# Minibinder variants against a DUF3783 domain-containing protein

The target is a DUF3783 domain-containing protein from Eubacteriales.

Target sequence: MAKVLLFQCENEREIRQILTPMKIQAVSVPKTKFHMTLKELEREDDEEGYFGGAYPEGSMIVMCDFTEKQLDRLLMDFRNRNVKIDYKMVMTATNASWDVLHVYFEAQREKMMYEMAQRDRKRF

Starting binder sequence: MREDRLARRFQRLFSNDDSEFGESSLDELKELLEELRENASSEEIQRIIMEVVEVIRDAIWRNRDPEAYQKYYEAQQVVFSFVENWLENN

Folding the sequences together gives this model.
């Protein structure tokens, strides 16, 4: 069953307005749960913790158990309604065991790699 | 020869105990990145940046406590800012 985890999204209402007609559950994840893994958050485990450092910047969503059609529709609706989200991630068997901070670090790394690859395509 | 020294300085910066990585390490990272921009070809910059990013990723992953890896998060931001600037100007 498809689910979306929401992290630091100030436009959460707009996101939920798109998800509700698709019958996709949205779960808001507070900063006090950023030590938890994506799998634990998908299960909605209730475990609070503290993090004394700086939090990663940017809004993020994690899409769990999406079909390709659901993904295509959601991304189109975000574009059509000008919904801004800095990082759009898919939960996988690999990243399901990562805590939220590691997910943010990987998302930032992937964005940088993509931007560098776009420069290399220009040369071919 | 300059590239060999620069690569060794990057390697040394991240080879110390995690507890020794701090503000002065971030300052040295910035200095090394500027030397890289001034003295290396685009191919060398890309190769060295890829290596540095992997070293930082490894440091983040070996530190399970969010507070323990905060300094490497800052290092990642420094490197990504350099990459963004480099891509805009080349």
């Amino acid at each position: 069953m498809a689910k979306v985890l929401l992290f630091q999204c100030e436009n959460e209402r707009e996101i939920r307005q798109i998800l509700t007609p698709m019958k996709i559950q949205a779960v808001s994840v507070p900063k006090t749960k950023f030590h938890m893994t994506l799998k634990e958050l998908e299960r909605e485990d209730d475990e609070e913790g503290y993090f004394g450092g700086a939090y990663p910047e940017g809004s993020m969503i994690v899409m769990c158990d999406f079909t390709e059609k659901q993904l295509d529709r959601l991304l189109m609706d975000f574009r059509n309604r000008n919904v801004k989200i800095d990082y759009k991630m898919v939960m996988t068997a690999t990243n399901a065991s990562w805590d939220v901070l590691h997910v943010y670090f990987e998302a930032q790394r992937e964005k940088m790699m993509y931007e560098m690859a776009q420069r290399d395509r220009k040369r071919f | 020869m300059r590239e060999d020294r620069l690569a060794r300085r990057f390697q040394r910066l991240f080879s110390n105990d995690d507890s020794e990585f701090g503000e002065s390490s971030l300052d040295e990272l910035k200095e090394l990145l500027e030397e890289l921009r001034e003295n290396a070809s685009s191919e060398e910059i890309q190769r060295i940046i890829m290596e540095v990013v992997e070293v930082i990723r490894d440091a983040i992953w070996r530190n399970r406590d969010p507070e323990a890896y905060q300094k490497y998060y800052e290092a990642q931001q420094v490197v990504f800012s350099f990459v963004e600037n480099w891509l805009e100007n080349n």

All structures and binding effects described here are computed predictions, and none was measured.

## Around the target's M113, M116 and R119

The first variant carried L87Y, in binder helix 4, where leucine lay against the target's E115 and R119. Predicted affinity was lower than for the starting design, which remained the reference. The variant could not be placed reliably on the target, so the contacts offer no explanation.

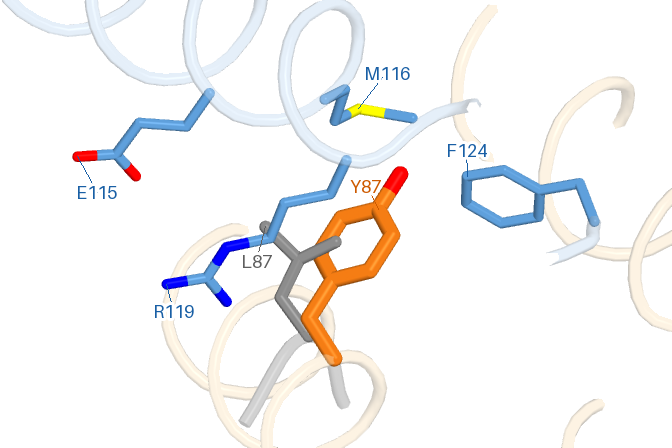
L87Y near target E115, M116, R119 and F124, with the old side chain in gray, the new one in orange and target residues in blue. In every panel, a dashed line is a polar contact in that particular model; only those that persist from model to model count as bonds in the text.

In binder helix 3, M50I replaced a methionine resting on the target's M113. The modelled interaction was about as strong as before. Isoleucine kept that contact, suggesting that either hydrophobic side chain suffices. Elsewhere, binder E84 no longer sat near the like-charged target E115.

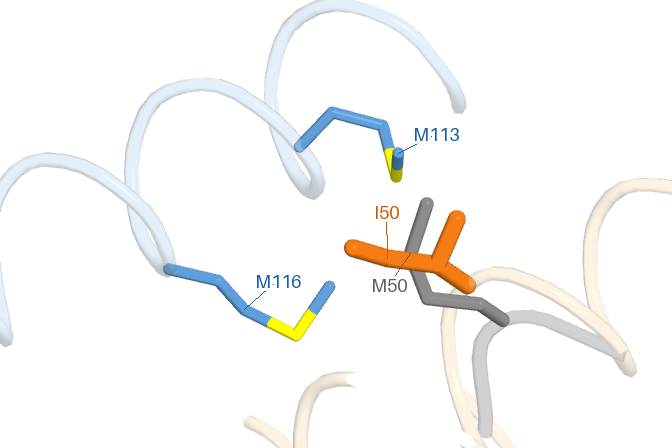
M50I beside target M113 and M116.

I49W and V83K were made together. Binder I49, in helix 3, touched the target's M116, while V83, in helix 4, touched both M112 and M116. The pair was predicted to destabilize the complex severely, and no dependable binding geometry emerged. Crowding by tryptophan and a charge forced against the methionines are both plausible causes, but this variant could not separate them.

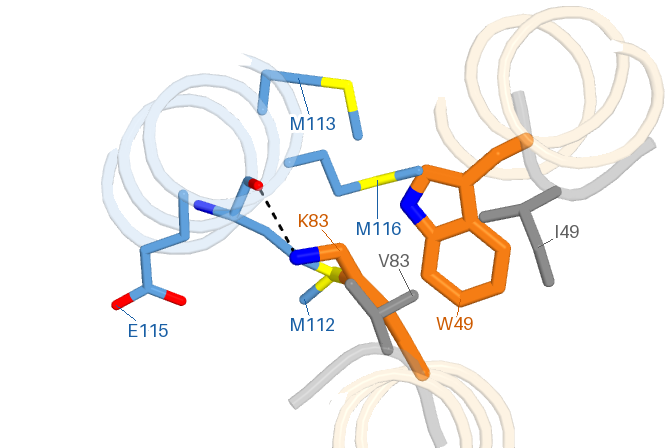
I49W and V83K with target M112, M113, E115 and M116.

E88R reversed the charge of a helix 4 residue that had no lasting contact with the target. It was predicted to be harmless, though no help. Arginine found no steady partner either, so this position probably lies outside the interface.

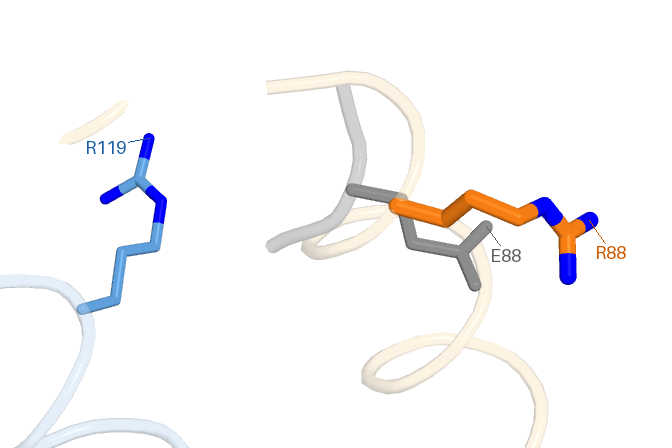
E88R shown with target R119.

## The middle of helix 4

Q76F exchanged a binder glutamine, hydrogen-bonded to the target's Q108, for an aromatic ring. Predicted affinity was much higher, and this variant became the reference. The phenylalanine nestled against target F105, Q108, R109 and M112. Binder W61 also gained a hydrogen bond to target E106, and binder W86 reached M116. Burying a ring among these aromatic and aliphatic groups was probably worth more than the lost hydrogen bond, which would have had to compete with water.

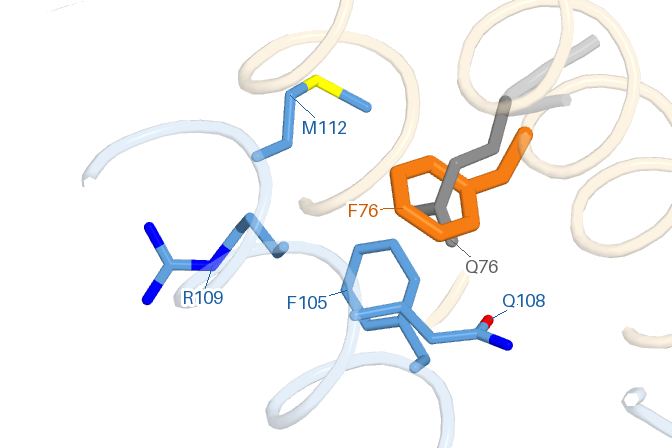
Q76F among target F105, Q108, R109 and M112.

## Helix 3 and the facing target helix

S42A removed the hydroxyl from a helix 3 serine that was hydrogen-bonded to the target's R119. By the score, it was neither superior nor inferior to the Q76F reference, and it was not kept. Alanine only grazed R119, which suggests that the serine's bond contributed little.

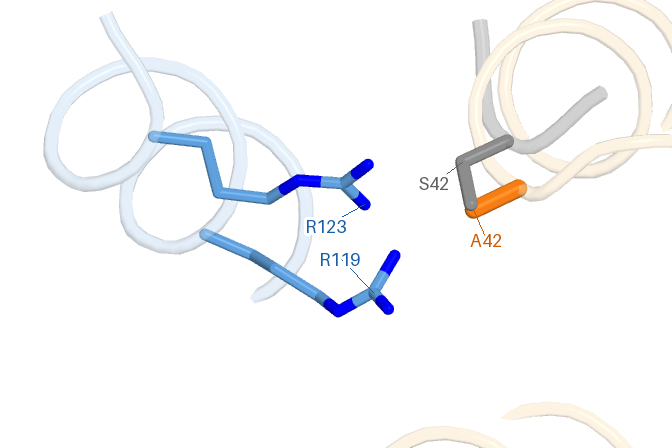
S42A near target R119 and R123.

S42R put a long, positive side chain in place of the same serine and its bond to R119. Predicted affinity again held level. The arginine lay along target R119, close to its positive charge and that of R123. Added contact may have offset the repulsion, or this peripheral position may simply matter little.

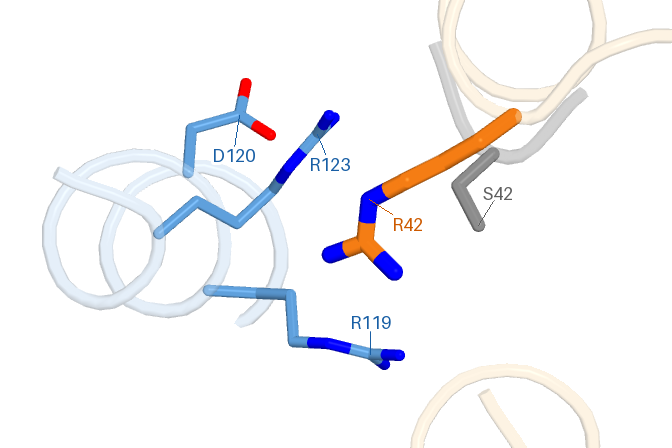
S42R with target R119, D120 and R123.

With I49T, the binder isoleucine against the target's M116 became smaller and more polar. The modelled interaction was essentially unchanged. Threonine hardly reached M116, and binder F76 and W86 lost their respective contacts with M112 and M116. Close packing at position 49 therefore seemed dispensable.

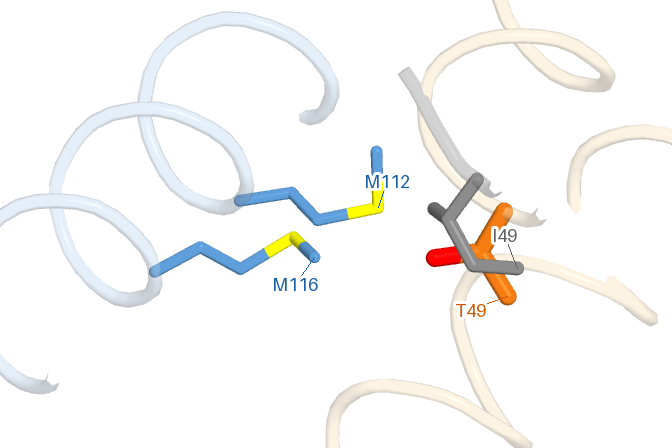
I49T beside target M112 and M116.

The next variant combined R57Q in helix 3 with F80Y in helix 4. Binder R57 formed a salt bridge with target E106 and leaned on F105 and the like-charged R109, while binder F80 covered Q108 and M112. Together the mutations were predicted to be neutral. Glutamine kept the packing and hydrogen-bonded to E106, and tyrosine held on to M112 but not Q108. Losing the salt bridge may have been balanced by relief from repulsion, although neither mutation was tested alone.

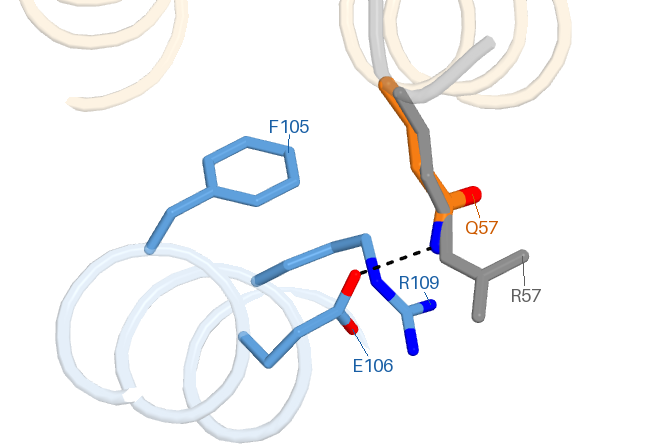
R57Q facing target F105, E106 and R109.

V53I enlarged a binder valine that sat against the target's R109, M112 and M113. The variant was on a par with the reference by the score. Isoleucine retained R109 and M112 but lost M113, so the extra carbon apparently added no useful packing.

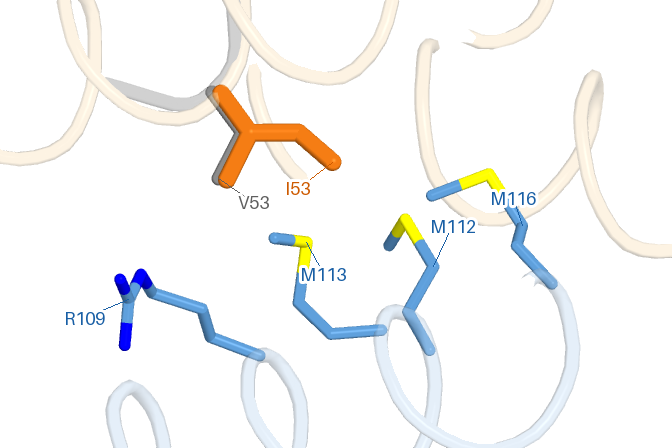
V53I among target R109, M112, M113 and M116.

I49W was then made alone on the Q76F reference, again replacing the isoleucine that touched the target's M116. The modelled interaction got weaker. Tryptophan still lay on M116, so the contacts do not explain the loss. Since threonine had been tolerated, excess bulk is a reasonable guess. This mutation may also account for part of the earlier loss alongside V83K.

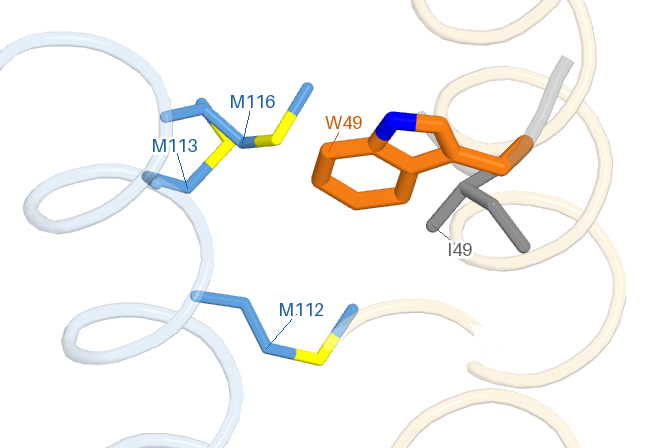
I49W with target M112, M113 and M116.

E54D shortened the binder glutamate that formed a salt bridge with the target's R109. Predicted affinity barely moved. Aspartate made no persistent target contact, while the distant binder N90 gained packing and a hydrogen bond with target R119. Either the salt bridge was worth little or the new contacts made up for it.

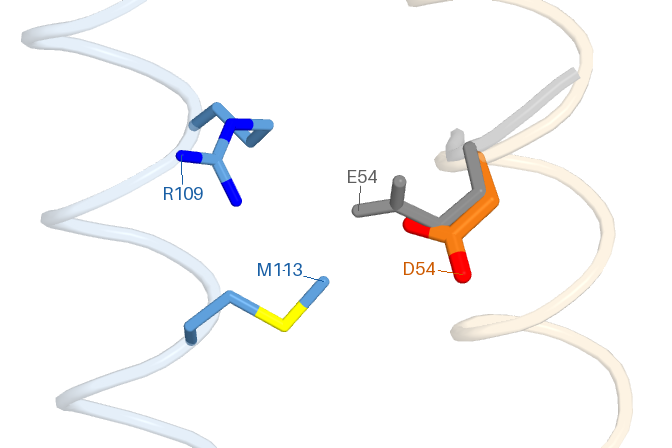
E54D near target R109 and M113.

Q46F and I49L came as a pair. Both original binder residues touched the target's M116, and Q46 also hydrogen-bonded to D120. The combination was predicted to neither stabilize nor destabilize the complex, leaving Q76F as the only mutation carried forward so far. Phenylalanine spread over target M116 and A117 without the bond to D120, and leucine made only glancing contact with M116. The gains and losses may have cancelled.

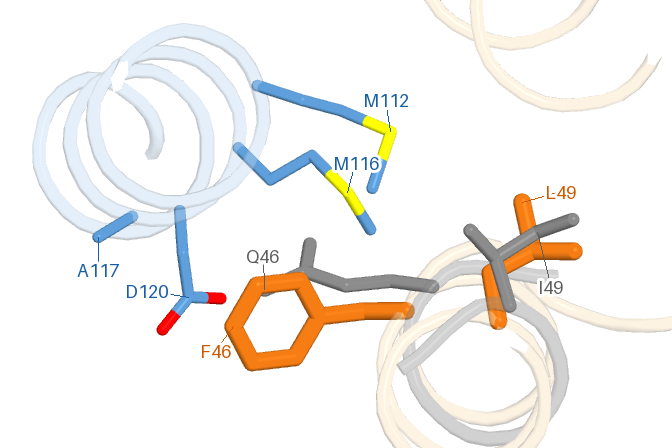
Q46F and I49L around target M112, M116, A117 and D120.

## The target's D99 loop and the flanks of the interface

Y69R, early in binder helix 4, replaced a tyrosine lying on the target's L101 and H102. It was predicted to be helpful and joined Q76F in the reference. Arginine formed a salt bridge with D99, in a target loop. Binder Y73 left P56 and F105, packed against L101, and hydrogen-bonded to D99 and the backbone of H102. Binder Q70 lost its bond to the backbone of target A54. The gain probably came from pairing with the acidic D99, perhaps aided by Y73 taking over the vacated surface.

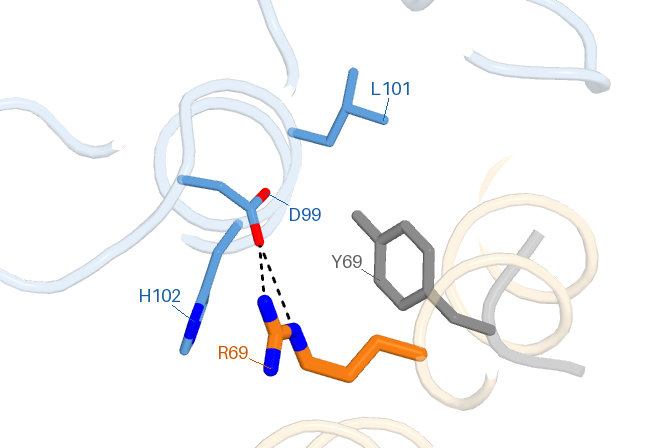
Y69R with target D99, L101 and H102.

P66Q, near the start of helix 4, was combined with N90S at the binder's C terminus. In this reference P66 had no stable target contact, and N90 only brushed the target's R119. The modelled interaction got stronger, and both mutations were carried forward. Glutamine packed against target H35 and D99, hydrogen-bonding to the former's backbone and to the latter. Serine hydrogen-bonded to R119. New polar contacts at opposite edges of the interface could explain the improvement, but neither mutation can be credited alone.

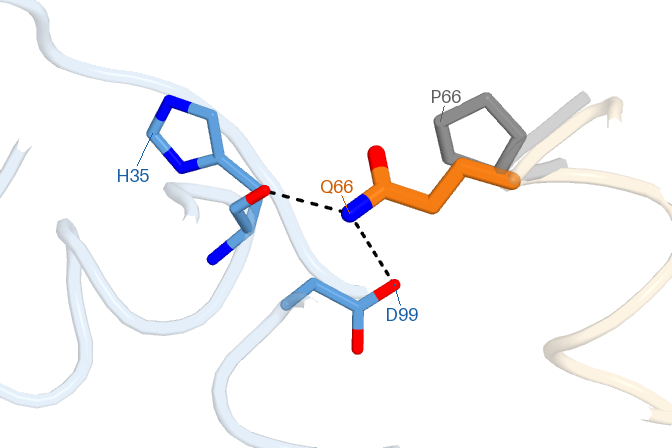
P66Q beside target H35 and D99.

I56P and E84P placed prolines in binder helices 3 and 4. I56 had lightly touched the target's F105, and E84 sat near the like-charged E115. This variant was inferior by the score and was dropped. P56 of the binder made no steady contact, and P84 scarcely met E115. Binder I60 lost H102 and F105, W61 shifted from W98 to L101 and F105, and Q70 picked up L101. Proline lacks the backbone hydrogen that a helix relies on, so distortion by one or both mutations probably outweighed any relief of repulsion.

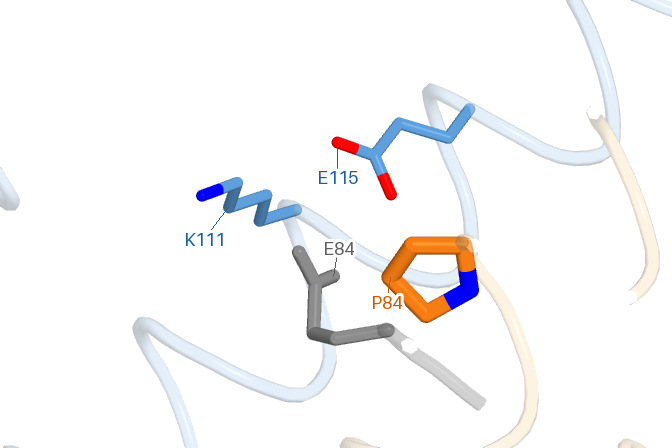
E84P near target K111 and E115.

## The interface as a whole

The best design carried P66Q, Y69R, Q76F and N90S. Its predicted affinity was far higher than that of the starting binder, and its interface was modelled with confidence.

Final binder sequence: MREDRLARRFQRLFSNDDSEFGESSLDELKELLEELRENASSEEIQRIIMEVVEVIRDAIWRNRDQEARQKYYEAFQVVFSFVENWLENS

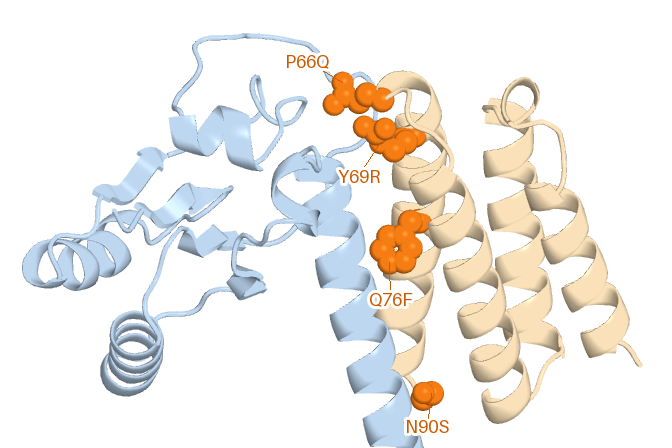
The whole final complex, with the target in pale blue, the binder in pale orange and the side chains that differ from the start as orange spheres.

The predictions favor an aromatic ring at binder position 76, set among target F105, Q108, R109 and M112. Around it, binder I49, M50, V53, I60, F80 and V83 supplied hydrophobic cover for the target helix from H102 to M116. They also favor polar partners for target D99: a positive side chain at position 69, supported by Y73. Glutamine at 66, reaching H35 and D99, and serine at 90, reaching R119, were favored as a pair.

Binder positions 42 and 88 tolerated changes of charge, 50 and 53 accepted isoleucine, and the salt bridges from 54 and 57 appeared replaceable. The predictions argue against tryptophan at 49 and tyrosine at 87. Lysine at 83 and prolines within the contacting helices are also best avoided, though the evidence against them came only from paired mutations.